A tryptophan on a β-strand, flanked by loops and a positively charged stretch of helix, marked the binding site on the target, a bacterial HicA family toxin of a type II toxin-antitoxin system. Variants of a 94-residue minibinder were ranked against this site, each carrying a single mutation and each compared with its parent, the best design up to that point. The structures and changes in binding described here are computational predictions, not experimental observations.

Target sequence: MPTLGPIKRVDLLRYLKQLGFTGPYPGGNHQFMQQGSLKVWLPNPHQGDISKAFLSKILRQAGISREQWENL

Starting binder sequence: SAAERLLAAKFAYGRRKAREVRALLEALPDTAESRALRAFLNNAVELLDEAVEAFERGGLDGYDDEDYDYTPADAYFMFMDMVRMTEKDIRALQ

A model of the two together, with the target as the first chain:
């Protein structure tokens, strides 16, 4: 069951893939996940957990509802 | 401090760059692709605006987030990655 944060980066990637995103792809200093024309930028892959606040931004920008997220 | 002045200068540069990229984007025909790029650029600008606010409250350490060492400088670099990708994608559509 995914949390609303904090979350490990590897777990975020796994859940985004379950939702149909592909990646991660290189984007310069940071990587991104993609679904169609929608790109979701990821925090640095070599640092700790992704915060609740930042995860909330990711989900909002990705168009992922709380219901979708909680049913993973 | 010198580090704070440098970051403030980076924020100013980033805002100018975003304005330049938005102008390029607004010259494109209205398609699903250009609309997606507009939304993406808007997300980047929102990220930078939040970073500036955090920087004004807490300086270089800005965000009050106990579980993640994420700073206003980190947000600037992510913003720049997003803006540069937007510019690259605009050029690919032309």
């Amino acid at each position: 069951m995914p949390t609303l944060g904090p979350i490990k980066r590897v777990d975020l990637l796994r859940y985004l893939k379950q939702l149909g995103f592909t990646g991660p792809y290189p984007g310069g200093n940071h990587q991104f996940m993609q679904q169609g024309s929608l790109k979701v930028w990821l925090p640095n892959p070599h640092q700790g957990d992704i915060s609740k606040a930042f995860l909330s931004k990711i989900l909002r920008q990705a168009g992922i509802s709380r219901e979708q997220w909680e049913n993973l | 401090s010198a580090a704070e002045r440098l970051l403030a200068a980076k924020f100013a540069y980033g805002r100018r760059k975003a304005r330049e990229v938005r102008a390029l984007l607004e010259a494109l025909p209205d398609t699903a692709e250009s609309r997606a790029l507009r939304a993406f650029l808007n997300n980047a600008v929102e990220l930078l605006d939040e970073a500036v606010e955090a920087f004004e409250r807490g300086g270089l350490d800005g965000y009050d987030d106990e579980d993640y060492d994420y700073t206003p400088a980190d947000a600037y670099f992510m913003f720049m990655d997003m803006v540069r990708m937007t510019e690259k994608d605009i050029r690919a559509l032309q």

In the starting model, the tryptophan, W41, was surrounded by binder residues F40 from helix 2 and M78, D81, M82 and M85 from helix 3. Binder E46, E50 and D89 formed salt bridges with target R60, K57 and K39, respectively. The loop between these binder helices ran past target S51 and F54.

The E50L variant, mutated in binder helix 2, was predicted to bind about as well as the starting design. Leucine gave up the salt bridge to target K57 and only grazed that residue, while the binder loop lost contacts with target S51 and P6. The salt bridge therefore appeared dispensable, as exposed ion pairs often are, but the mutation offered no advantage and was not kept.

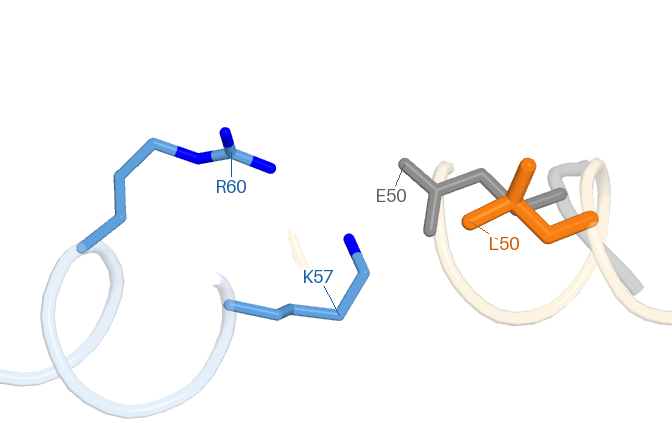
E50L beside target K57 and R60, with the old side chain in gray, the new one in orange and target residues in blue. Only one of the repeated predictions is pictured each time, with dashes for its possible hydrogen bonds; the text goes by what most predictions agree on, which may be fewer bonds.

D81E, in helix 3, came out far behind in the prediction. The aspartate had rested against target G28, N29 and W41 and formed hydrogen bonds with N29 and H30, including their backbones. With glutamate, the binder could not be placed reliably on the target. Because the charge was unchanged, the likely cause was the extra methylene, which would push the carboxylate out of register with this target loop.

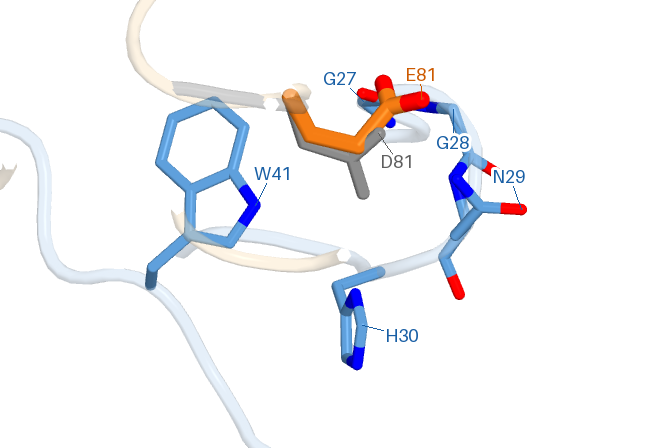
D81E overlaid on the parent's pose, with target G27 to H30 and W41.

With Y70M in its loop, the binder was predicted to bind far better, and this variant became the parent. Methionine lay against target F54 as tyrosine had, and a hydrogen bond from binder D65 to target S51 disappeared, so the contacts alone did not explain the gain. A nonpolar side chain may have suited the F54 surface better than one bearing a hydroxyl, which is costly to remove from water.

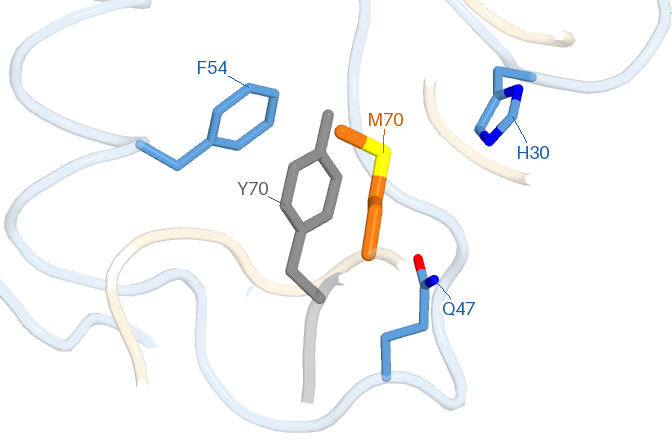
Y70M with target H30, Q47 and F54.

On this new parent, D81S was predicted to bind far worse. The parent's aspartate fitted against target G27 to N29 and W41 and hydrogen-bonded to the backbone of N29 and H30, whereas the serine variant yielded no dependable model of the complex. Serine can form hydrogen bonds, but it probably lacked the reach and charge to hold the loop in the same way.

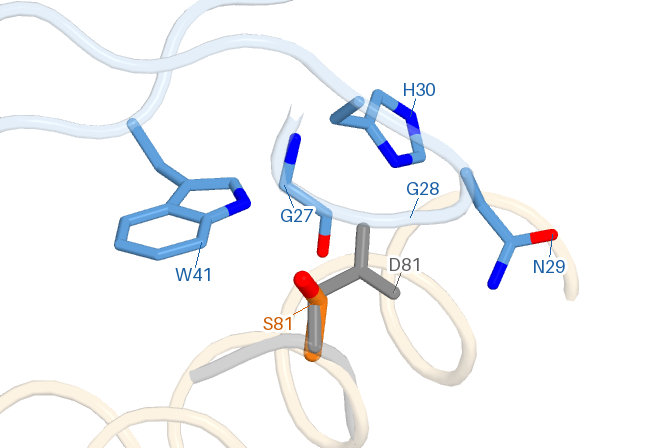
D81S superimposed on the parent's pose near target G27 to H30 and W41.

The loop mutation D69L left predicted binding essentially unchanged and was not carried forward. Aspartate had touched target I50 and hydrogen-bonded to the S51 backbone, while its own backbone bonded to target Q47. Leucine leaned on target F54 instead. The new hydrophobic contact may have roughly offset the polar ones it replaced.

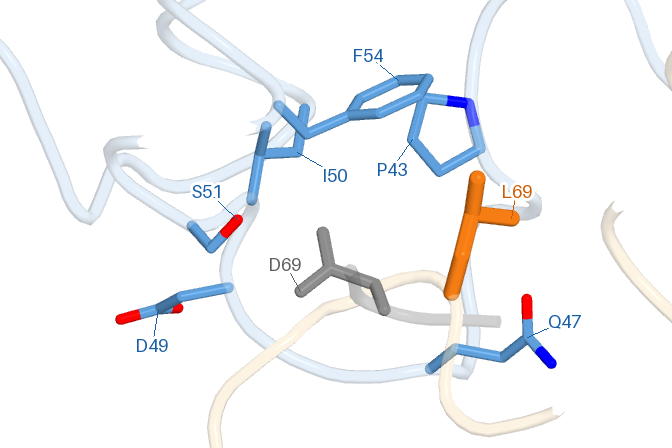
D69L among target P43, Q47, D49, I50, S51 and F54.

A36Y, in helix 2, came out level in the prediction, leaving the parent in place. Alanine had scarcely reached target S37, whereas tyrosine covered S37 and L38 and hydrogen-bonded to the K39 backbone. However, binder F40 lost its contact with K39, and binder D74 its hydrogen bond to target Q47. The local gains were plausibly cancelled by these losses.

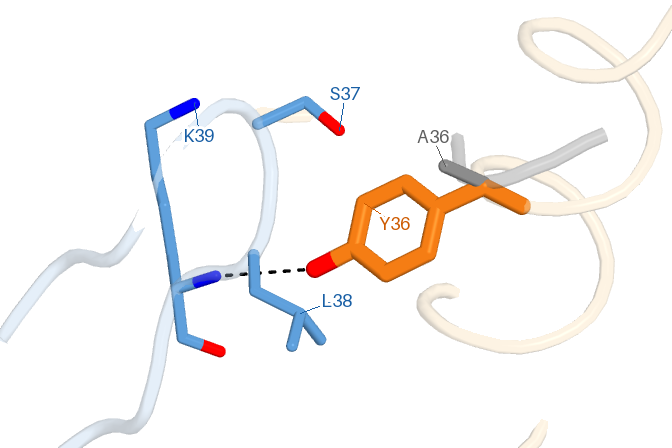
A36Y next to target S37, L38 and K39.

Introducing D74Y into helix 3 put the variant far behind in the prediction. The aspartate's hydrogen bond to target Q47 gave way to tyrosine contacts with target H30 and F54 and a hydrogen bond to the N44 backbone. Nearby, binder F77 lost touch with target N29 and binder D81 with G27, although D81 gained a bond to H30 and binder D69 a contact with S51. The contacts gave no clear reason for so large a drop, but the bulky ring may have disturbed the seating of helix 3.

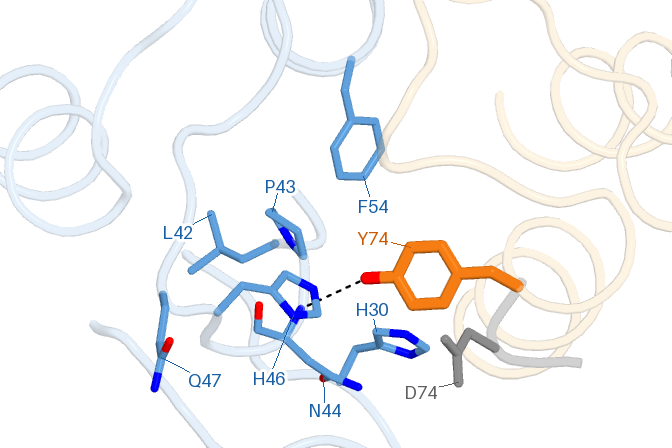
D74Y with surrounding target residues, including H30, N44, Q47 and F54.

The E50W variant was predicted to bind worse than the parent. The salt bridge to target K57 was lost, and tryptophan found no lasting partner on the target. Since leucine had removed the same bridge from an earlier parent without penalty, the cost more likely came from the large, unaccommodated ring than from the missing charge.

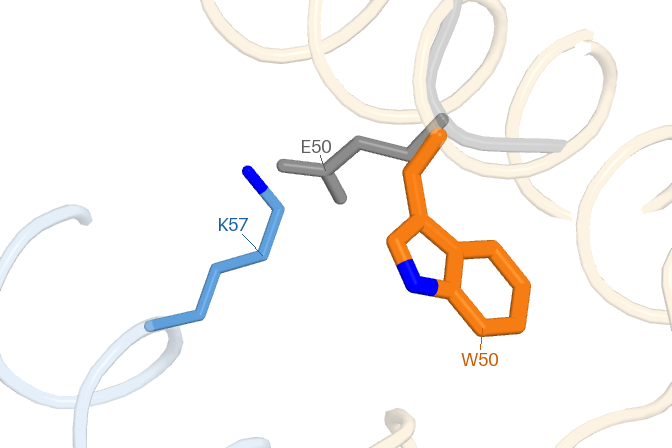
E50W opposite target K57.

D81I fell far behind the parent in the prediction. Isoleucine has no side-chain group able to replace the aspartate's hydrogen bonds to target N29 and H30, and no credible bound arrangement emerged. Together with the glutamate and serine variants, this suggested that the target loop required both a carboxylate and the particular reach of aspartate.

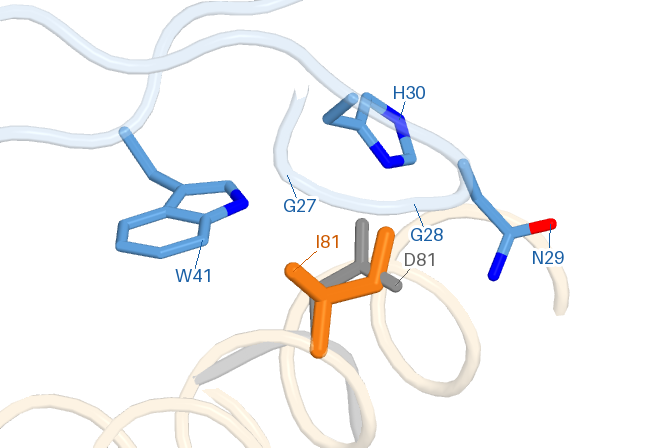
D81I placed on the parent's pose, alongside target G27 to H30 and W41.

D69N came out ahead in the prediction and joined Y70M in the parent. Where aspartate had engaged target Q47, I50 and S51, asparagine lay against Q47 and hydrogen-bonded to the backbones of Q47 and D49. Binder Y68 also gained contact with target A53, and binder M70 with P43. Unlike a carboxylate, an amide can donate hydrogen bonds to backbone carbonyls, which may explain why it improved on aspartate when leucine had not.

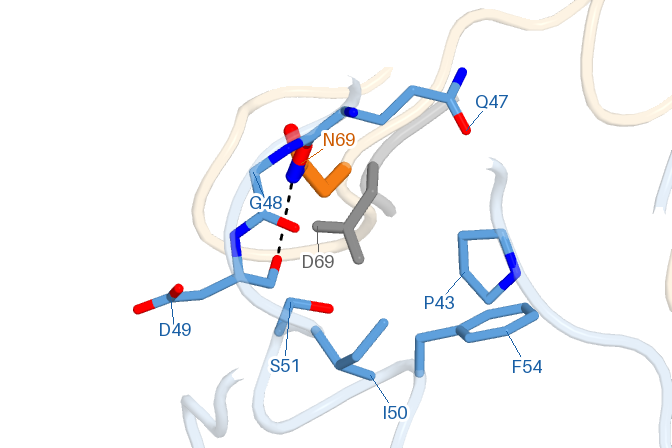
D69N with target P43, Q47 to S51 and F54.

In helix 2, F40D was predicted to bind far worse. Phenylalanine had lain across target K39 and W41, and with aspartate the binder's position on the target became uncertain. Despite the nearby lysine, a charged group was probably too costly to desolvate against this strand.

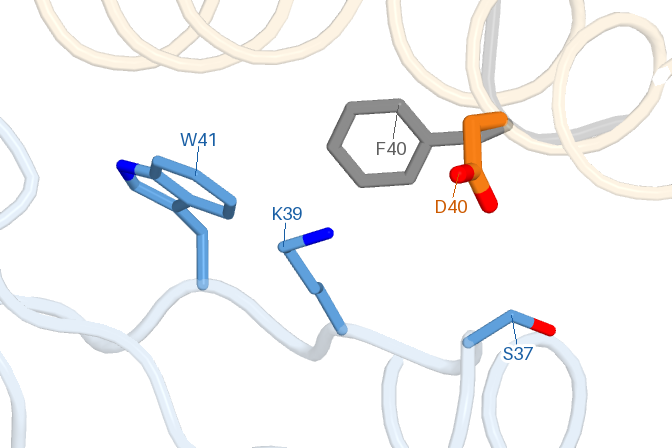
F40D mapped onto the parent's pose, with target S37, K39 and W41.

The helix 3 mutation F77Q came out behind in the prediction. Glutamine kept the contact that phenylalanine had made with target N29, but a hydrogen bond between binder D81 and target W41, present in this parent, was lost. The penalty may thus have been indirect, arising one helical turn away.

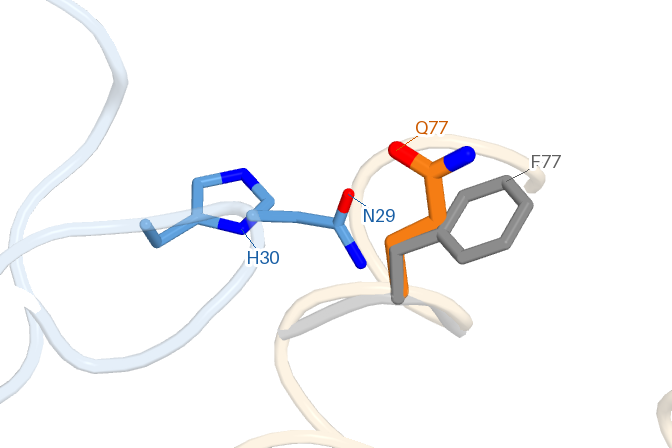
F77Q beside target N29 and H30.

The F40N variant was predicted to bind better and became the parent. The ring's packing against target K39 and W41 was exchanged for hydrogen bonds to the backbones of S37 and K39. In addition, binder A36 settled against target S37 and L38, and binder N43 bonded to the Q61 backbone. Binder E46 lost a salt bridge to target K57, and binder M70 and D81 lost contact with P43 and G27, respectively. The contrast with the similarly sized aspartate suggested that this stretch of target backbone favored a neutral group able to donate as well as accept hydrogen bonds.

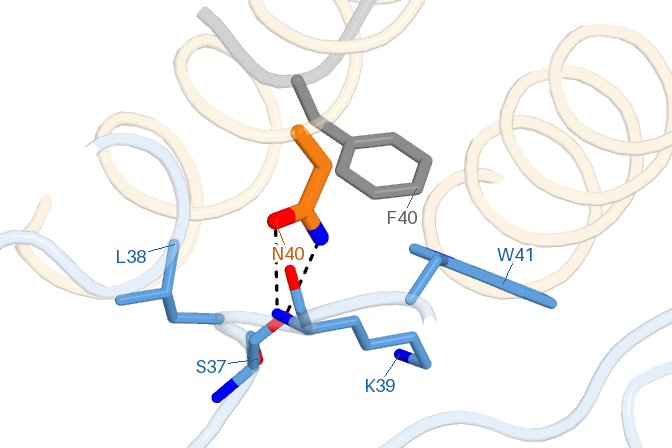
F40N along target S37, L38, K39 and W41.

M82L, in helix 3, came out far behind in the prediction. Leucine still touched target W41, as methionine had, and binder N40 gained contact with L38, but binder M78 lost target L42 and binder E50 lost a salt bridge to R60. These shifts did not clearly account for the size of the effect. The branched leucine may have fitted the tryptophan less well than a flexible, linear side chain.

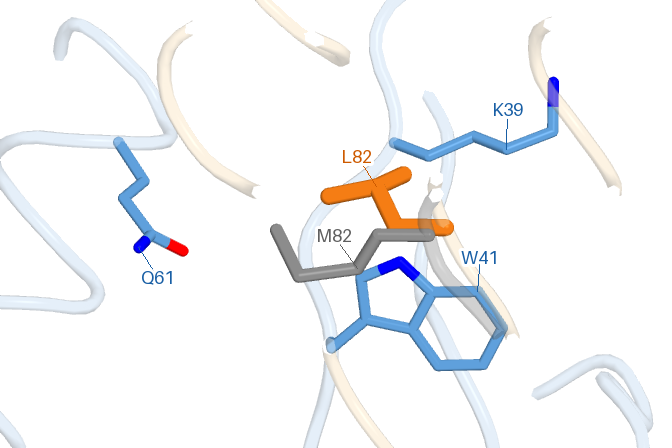
M82L with target K39, W41 and Q61.

Predicted binding was about the same with M70F, so methionine was retained. Phenylalanine preserved the contact with target F54, while binder N69 lost its hydrogen bond to the D49 backbone. An aromatic ring thus seemed acceptable here, pointing to the hydroxyl as the drawback of the original tyrosine, although the comparisons involved different parents.

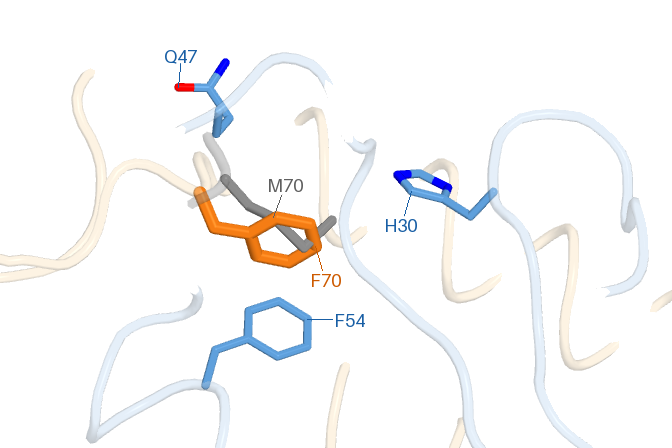
M70F near target H30, Q47 and F54.

F77D finished even with the parent in the prediction and was not adopted. Aspartate, like phenylalanine, contacted target N29, although binder D81 lost its hydrogen bond to the N29 side chain. The position apparently did not require a ring. The contacts did not reveal why aspartate was tolerated when glutamine, on an earlier parent, was not.

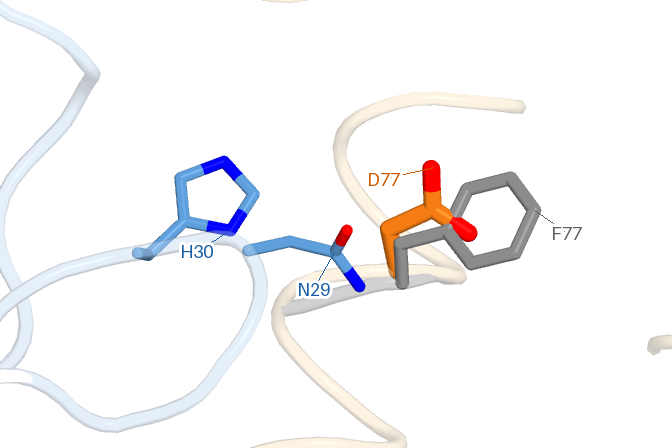
F77D facing target N29 and H30.

The M82E variant was predicted to bind about as well as the parent, which was kept. Glutamate maintained the packing against target W41 and added a hydrogen bond to it. Binder N40, E46 and D81 gained interactions with target L38, K57 and G27, respectively, while binder N43 lost its bond to the Q61 backbone. The binder E50 and M78 contacts lost with M82L were lost here too, so they were unlikely to explain that penalty alone. A side chain that stays slender near the backbone and branches, if at all, only at its tip may have mattered more than hydrophobicity.

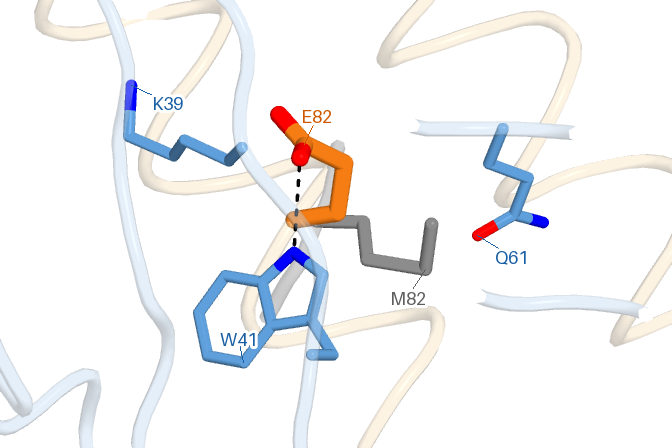
M82E among target K39, W41 and Q61.

The best design overall combined Y70M, D69N and F40N. It was predicted to bind far better than the starting design, and its interface was modelled with confidence.

Final binder sequence: SAAERLLAAKFAYGRRKAREVRALLEALPDTAESRALRANLNNAVELLDEAVEAFERGGLDGYDDEDYNMTPADAYFMFMDMVRMTEKDIRALQ

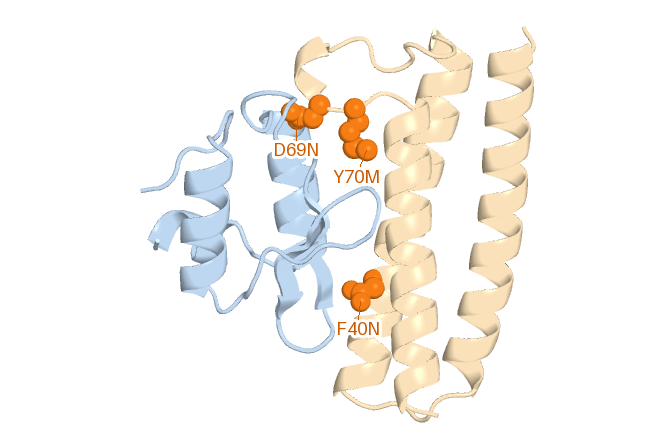
The whole final complex, with the target in pale blue, the binder in pale orange and the side chains changed by F40N, D69N and Y70M as orange spheres.

Taken together, the predictions favored a binder that packed around target W41 and met the neighboring backbone with short polar side chains. On the binder, this meant aspartate at position 81 for target N29 and H30, asparagine at 40 for S37 and K39, and asparagine at 69 for the Q47 to S51 loop. Binder position 70 was best served by methionine or phenylalanine against target F54, and position 82 by methionine or glutamate against W41. Binder M78 and M85 completed the packing around W41, and E46 and D89 supplied salt bridges, though none of these was varied. The predictions disfavored lengthening or shortening D81 or making it nonpolar, as well as aspartate at 40, tyrosine at 70 or 74, and leucine at 82. Tryptophan at 50 and glutamine at 77 carried lesser but clear predicted costs.